Reshaping a minibinder against a transketolase C-terminal domain

The surface this binder covered was made of a helical stretch, a neighboring strand and some nearby loops, mixing nonpolar side chains with polar ones. It belongs to a transketolase C-terminal domain-containing protein from a Treponema endosymbiont of Eucomonympha sp. All structures and binding effects described here, however plausible, were computed and not measured.

The target sequence: MYHESHPFSVGKSIEIKPCRDIAIFSMGSILPEVVSAALKLQERHINARVINVHTLKPIDKEAVIKAASETRILFSVEEHTVFGGLGGIIAEILAETGAGVKLKRIGLPDSFAAGYGSVQDVRRMNCLDSDSIFTVIYKSIEGEI

The starting binder, 72 residues long: SSEAELEREYRDALDILRAIKAMGPKISPDLAARFLANNFPGAVERFRERYAEAADSPLLREIVDKYIRLAQ

Predicted complex (target, then binder):
């Protein structure tokens, strides 16, 4: 039966999640930017779990539910409009399970992506580079305190 | 279950390791190893068993070696 989440355990077998622990779901070729942001967060003593999503159908529902139980804020990052993609599917799972965790979606606006140039240039213009991802996440955590 | 969760944890950690490799030579091996140890403590045995798959460059060998030591 169930559920293996315990607030107490002998030794170090279960880590009690601090209020700064977060989870970041990433899909597509943006993963290096997400990992770079997570390493910057680690330098600020914020433990960010990064989950790479390979498919939306089927999505790993268990990973979403587990992250929701272990963290205070979930993030999704995608080089796609946040509507109908990774962030949308995560939002549906959270709604269906009644999880009380906040989701911040990072992606392209529903309008067209801004900018012209290299992949890195377009990412910067749309706030999908590692520094921008770090800043959005860091500000979201500060607002949660 | 437990074996499926550990396999998933290993695959997630391997994805992260590949992303670190793709970022190039500016990555601190100590920082990367601490990140893996903090986030994937359950994957250590699979990294030992599948070392050649995981540690396929000098950078990744250094990171994986440090990660395994930290997680002990």
């Amino acid at each position: 039966m169930y559920h293996e989440s315990h607030p107490f355990s002998v030794g170090k077998s279960i880590e009690i999640k601090p209020c700064r622990d977060i989870a970041i779901f990433s899909m597509g070729s943006i993963l290096p930017e997400v990992v770079s942001a997570a390493l910057k967060l680690q330098e600020r003593h914020i433990n960010a779990r990064v989950i790479n999503v390979h498919t939306l159908k089927p999505i790993d529902k268990e990973a979403v539910i587990k992250a929701a139980s272990e963290t205070r804020i979930l993030f999704s990052v995608e080089e796609h409009t946040v509507f109908g993609g990774l962030g949308g599917i995560i939002a549906e799972i959270l709604a269906e399970t009644g999880a009380g965790v906040k989701l911040k979606r990072i992606g392209l606006p529903d309008s067209f992506a801004a900018g012209y140039g290299s992949v890195q240039d377009v990412r910067r213009m749309n706030c999908l580079d590692s520094d921008s991802i770090f800043t959005v996440i860091y500000k979201s955590i500060e607002g949660e305190i | 279950s437990s074996e499926a969760e550990l396999e998933r944890e290993y695959r997630d950690a391997l994805d992260i390791l590949r992303a670190i490799k793709a970022m190039g030579p500016k990555i601190s091996p100590d920082l990367a190893a601490r990140f893996l140890a903090n986030n994937f403590p359950g994957a250590v045995e699979r990294f030992r068993e599948r070392y050649a798959e995981a540690a396929d460059s000098p950078l990744l060998r250094e990171i994986v070696d440090k990660y395994i030591r930290l997680a002990q």

The binder's first helix ran across target L31, P32, V35 and S36 and reached V50, N52, H54 and D60. Its second helix covered target A38, L39, Q42, E43 and R49. Each mutant carried one replacement in the binder and was compared with the parent, meaning the best design up to that point.

The first mutant was D15S, in the first helix, where the aspartate hydrogen-bonded to target N52 and H54. Carrying it, the binder was predicted to be greatly impaired in binding relative to the parent. The mutant could not be placed on the target with confidence, so its contacts were unknown. Serine is shorter and uncharged, and probably could not stand in for the carboxylate.

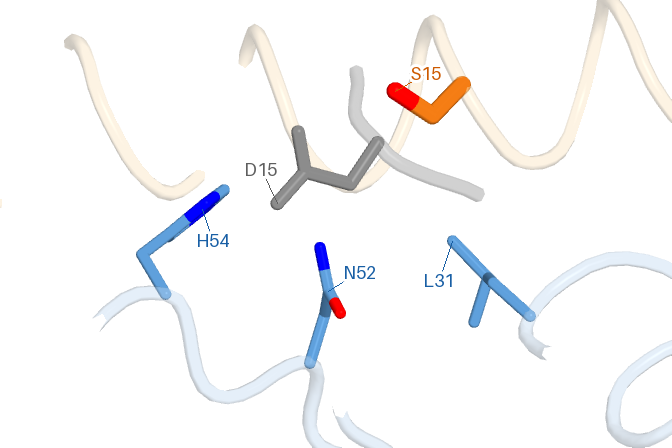
D15S beside target L31, N52 and H54, with the old side chain in gray, the new one in orange and the target's residues in blue. Here and below, any dashes link polar atoms that lie close in one sampled model; the text counts only contacts that most of the models share.

A22E changed an alanine farther along that helix, which only grazed target P32. Applied to the parent, it was predicted to favor binding, and this mutant became the new parent. The glutamate rested against P32, and binder I20 picked up a contact with target V35. No salt bridge appeared, so the gain may have come from a longer side chain covering the proline ring.

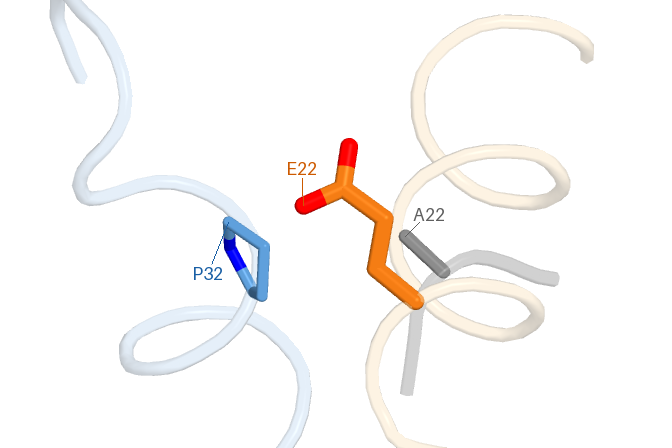
A22E beside target P32.

N39Q lengthened a side chain in the second helix that, in this parent, just brushed target A48 and R49. The modeled complex suggested that it tightened binding, and it was carried forward alongside A22E. The glutamine lay against R49 and hydrogen-bonded to the backbone of target V50. One extra methylene apparently brought the same amide group within reach of the strand.

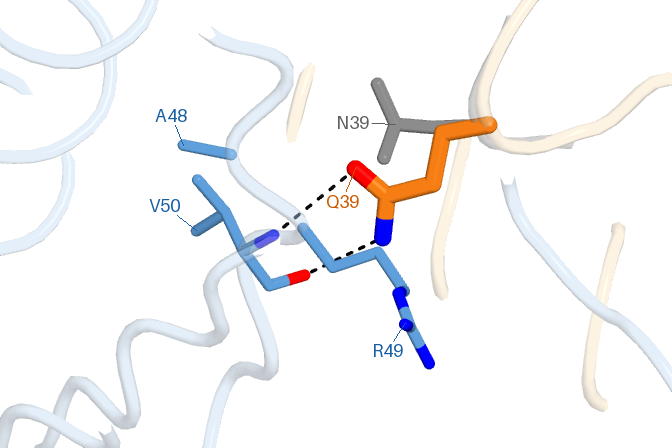
N39Q beside target A48, R49 and V50.

L31Y replaced a leucine in the second helix that sat against target L39, Q42 and E43 and made a backbone hydrogen bond to Q42. With tyrosine there, predicted binding was much weaker than the parent's. The hydrogen bond and the E43 contact survived, but the close fit against L39 and Q42 did not. A flat, rigid ring seemed a poor match for a spot that leucine's branched tip had filled.

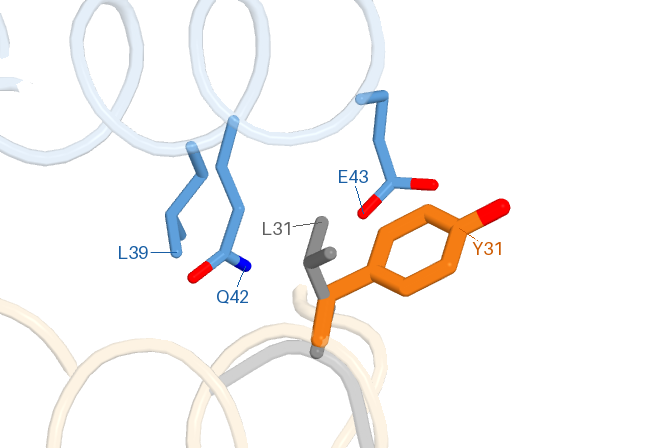
L31Y beside target L39, Q42 and E43.

S1R altered the binder's N-terminal residue, which had no lasting contact with the target. Applied to the parent, it was about neutral for predicted binding and was not kept. The arginine found no steady partner either, as might be expected at a flexible chain end.

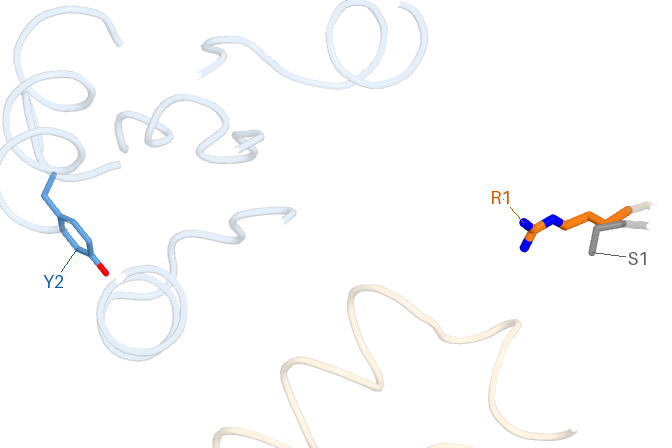
S1R shown with target Y2.

D15S was then tried on the parent containing A22E+N39Q, where the aspartate still hydrogen-bonded to target N52 and H54. The model suggested that it loosened binding. This time the mutant could be placed, and the serine merely skimmed target L31 and N52, with the hydrogen bonds gone. The penalty was smaller than before, perhaps because the retained replacements helped hold the binder in position.

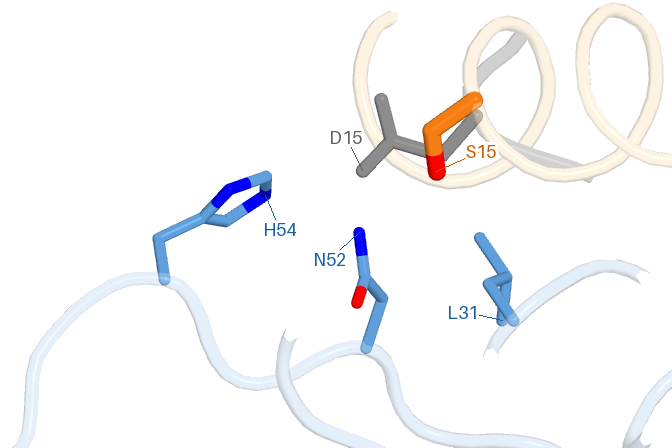
D15S in the A22E+N39Q binder, beside target L31, N52 and H54.

N38A trimmed an asparagine in the second helix that lightly touched target N47. The binder carrying it was essentially unchanged in predicted binding, and the parent stayed. The alanine made no steady contact, and the backbone hydrogen bond between binder F35 and target Q42 dropped out. Either those interactions mattered little, or alanine's liking for helices offset their loss.

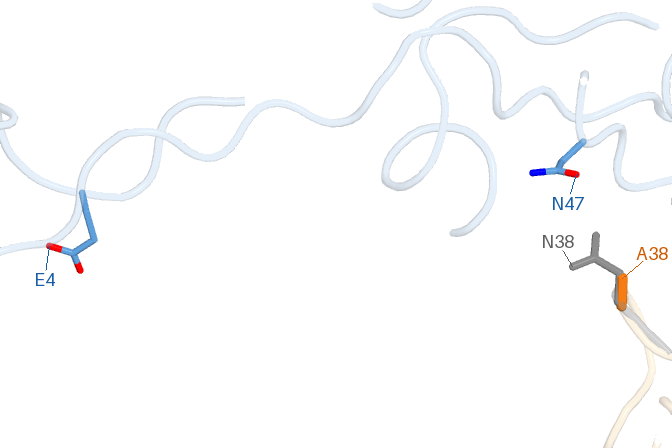
N38A shown with target E4 and N47.

I27V removed a methyl group in the loop between the first two helices, where the isoleucine leaned on target L39. On the parent, this replacement favored binding in the prediction, so it joined A22E+N39Q. Yet the valine only grazed L39, and the contacts did not explain the gain. A smaller residue might have let the flanking helices settle more comfortably.

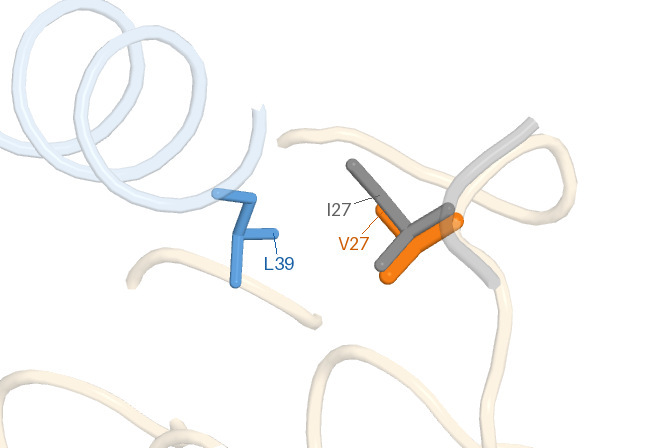
I27V beside target L39.

L31F returned to the binder leucine that nestled against target L39, Q42 and E43. The modeled complex pointed to far looser binding than the parent's. Like tyrosine, phenylalanine kept the backbone hydrogen bond to Q42 and the contact with E43 while losing the snug fit against L39 and Q42. Binder A19 gained a contact with target V35, evidently to little benefit. Since phenylalanine has no hydroxyl, the ring itself was the likely problem in both mutants.

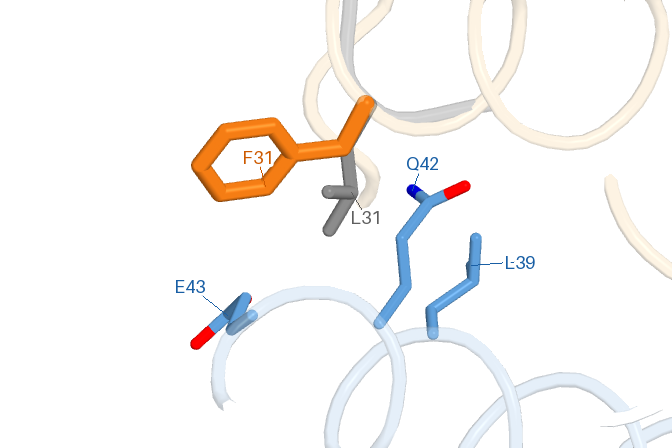
L31F beside target L39, Q42 and E43.

Q72Y changed the C-terminal glutamine, which lay clear of the target. Carrying it, the binder was predicted to bind about as well as the parent, which was retained. The tyrosine also stayed out of contact, presumably leaving its ring nothing on the target to cover.

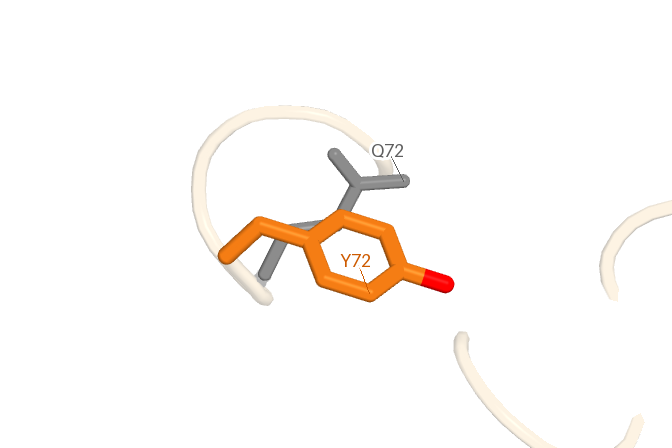
Q72Y, with no target residue near enough to draw.

A32I put a larger, branched side chain in the second helix, where alanine made only glancing contact with target L39. Applied to the parent, it strongly disfavored predicted binding. The isoleucine did press against L39, but binder E22 lost its contact with target P32, M23 with target V35, and F35 with target V50. The added bulk probably acted as a wedge, gaining one local contact while shifting both helices on the target.

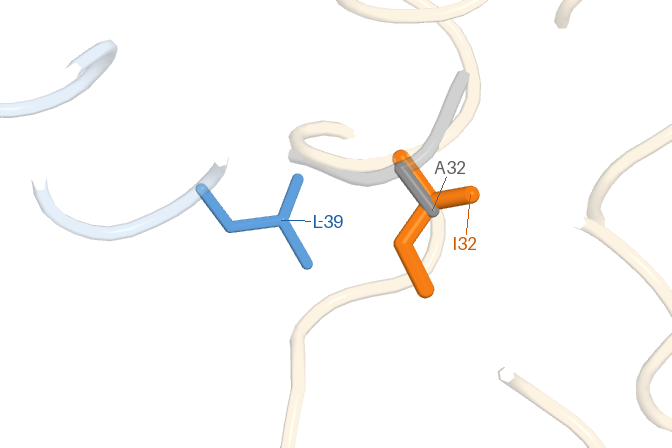
A32I beside target L39.

L70K put a charge in the fourth helix, at a leucine with no steady target contact. The model suggested no real change in binding, and it was not adopted. The lysine was just as uninvolved, apparently too far from the target for its charge to matter.

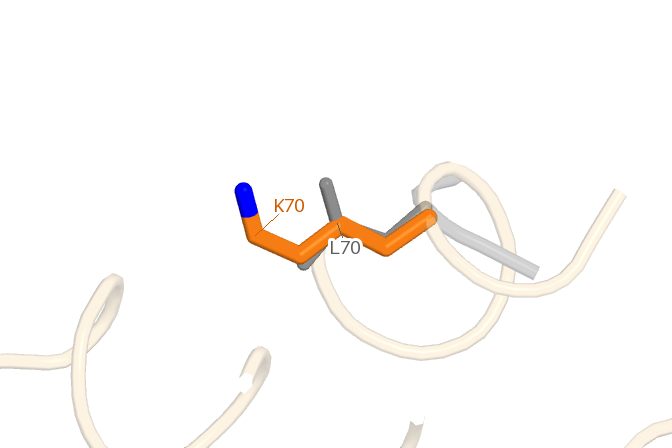
L70K, with no target residue in range.

E22L swapped the glutamate resting on target P32 for a nonpolar residue. With it, the binder roughly matched the parent in predicted binding, so glutamate stayed. Leucine lay against P32 as well. That supported the idea that this position rewarded reaching the proline, and that the negative charge was dispensable.

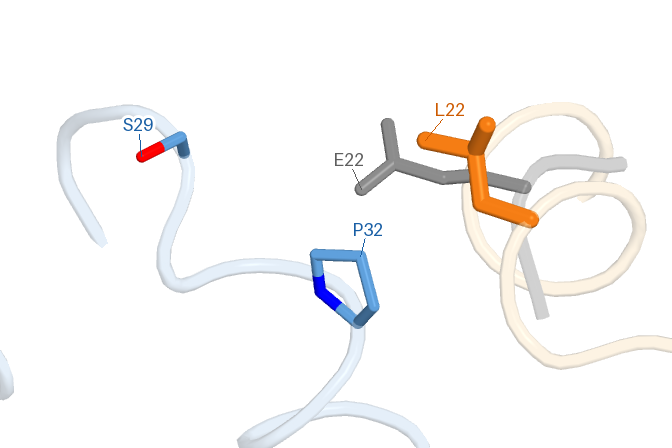
E22L beside target S29 and P32.

V44A shortened a valine in the third helix that did not engage the target. Applied to the parent, it was computed to be roughly neutral and was left behind. The alanine made no steady contact either. Binder A19 again touched target V35, but that contact had also appeared with L31F and seemed a poor guide to the outcome.

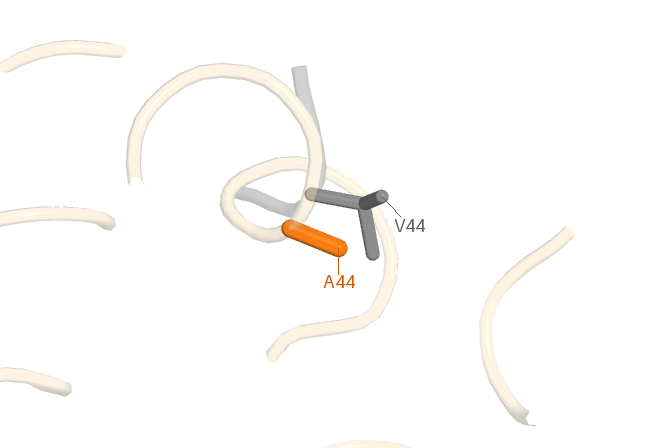
V44A, with no target residue close enough to show.

M23S replaced the first-helix methionine that stretched across target P32, V35 and S36. The modeled complex suggested looser binding than the parent's. Serine just brushed P32 and S36 and no longer reached V35, although binder A19 picked up that valine. A short polar side chain likely left bare much of the patch that the long, flexible methionine had covered.

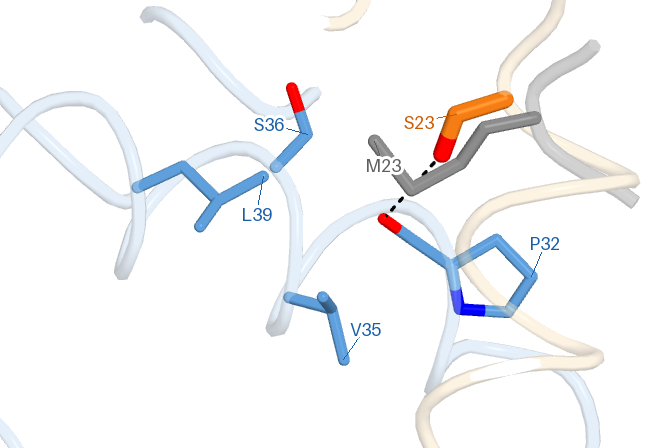
M23S beside target P32, V35, S36 and L39.

D15H offered a different polar side chain in place of the aspartate bonded to target N52 and H54. Carrying it, the binder was impaired in predicted binding. Histidine made only faint contact with target L31 and N52, and the hydrogen bonds disappeared. Serine and histidine can both hydrogen-bond, so the site appeared to need something more specific, probably the geometry or charge of a carboxylate.

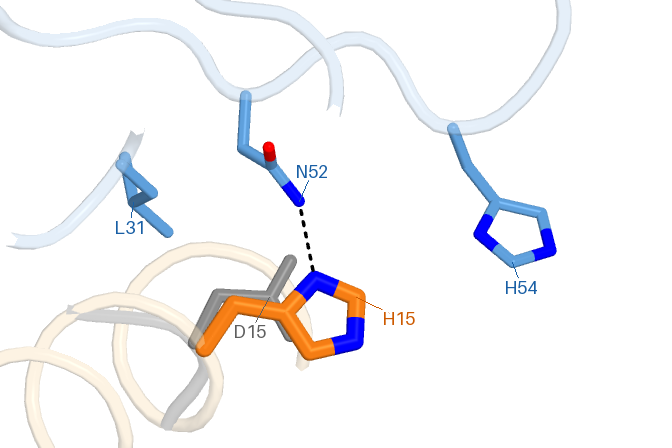
D15H beside target L31, N52 and H54.

I20L moved the branch point of a first-helix side chain that sat on target V35. On the parent, it was close to neutral in the prediction, and isoleucine was kept. Leucine held the same contact, and binder A19 touched V35 too. Either shape seemed able to supply the nonpolar surface needed here.

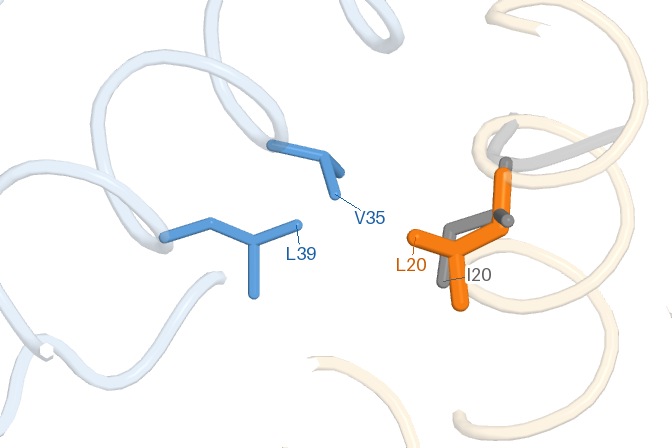
I20L beside target V35 and L39.

R8N changed an arginine early in the first helix. It had formed a salt bridge with target D60 in the starting design, but in the current parent it hardly reached that residue. The model suggested that the replacement left binding about the same, and the parent stood. Asparagine made no steady contact, so the arginine had probably been contributing little by this stage.

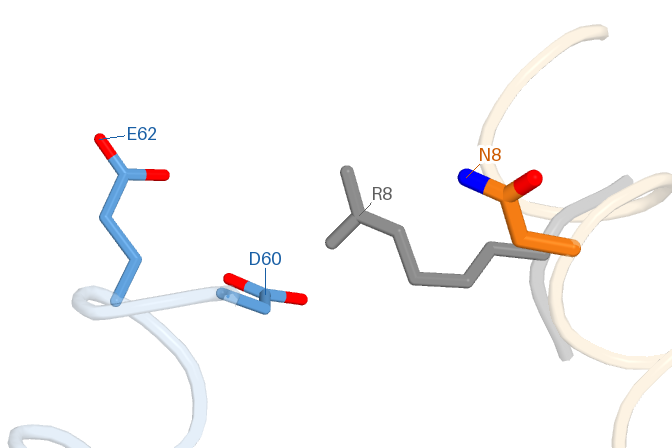
R8N shown with target D60 and E62.

A19M enlarged a first-helix alanine tucked against target L31 and P32. With methionine there, the binder was predicted to bind much more weakly than the parent. The new side chain still touched L31 and P32, but binder D15 lost its hydrogen bonds to target N52 and H54, and binder I16 came off target V50. The extra bulk probably propped the helix away from those partners.

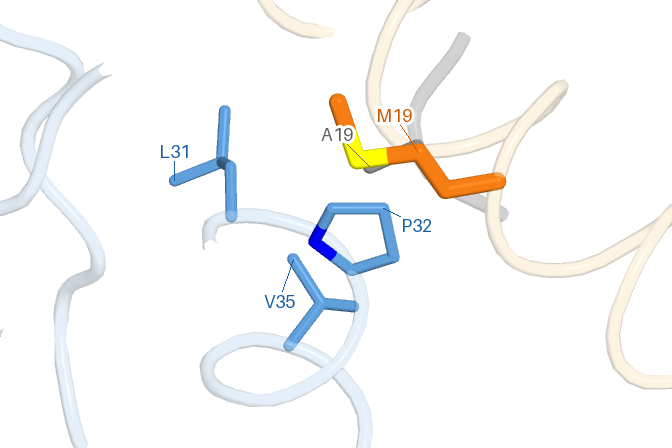
A19M beside target L31, P32 and V35.

The best design overall was A22E+N39Q+I27V. Its predicted binding was far better than the starting binder's, and its interface was modeled with confidence.

The final sequence: SSEAELEREYRDALDILRAIKEMGPKVSPDLAARFLANQFPGAVERFRERYAEAADSPLLREIVDKYIRLAQ

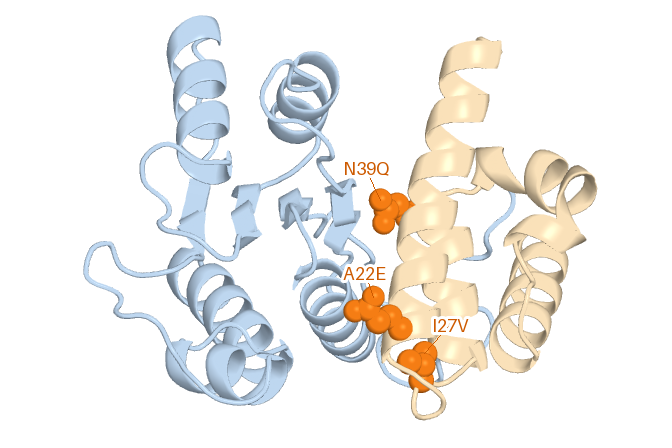
The whole final complex, with the target in pale blue, the binder in pale orange and the side chains that differ from the start as orange spheres.

Taken together, the predictions favored nonpolar coverage of the target's helical stretch, backed by well-placed hydrogen bonds. On the binder's first helix, that meant aspartate at 15 for target N52 and H54, a long nonpolar side chain such as methionine at 23, isoleucine or leucine at 20 for target V35, and glutamate or leucine at 22 to reach target P32. On the second helix, it meant leucine at 31 against target L39, Q42 and E43, and glutamine at 39 to reach the backbone of target V50. Valine was preferred to isoleucine in the loop at 27. Binder I16 and F35 also lay in the interface, but were never varied.

The predictions argued against aromatic rings at binder position 31, serine or histidine at 15, and serine at 23. They also favored keeping the alanines at 19 and 32, where larger side chains touched the target at the cost of contacts elsewhere. The replacements tried at the termini, at peripheral positions 8 and 38 and in the outer helices made little predicted difference.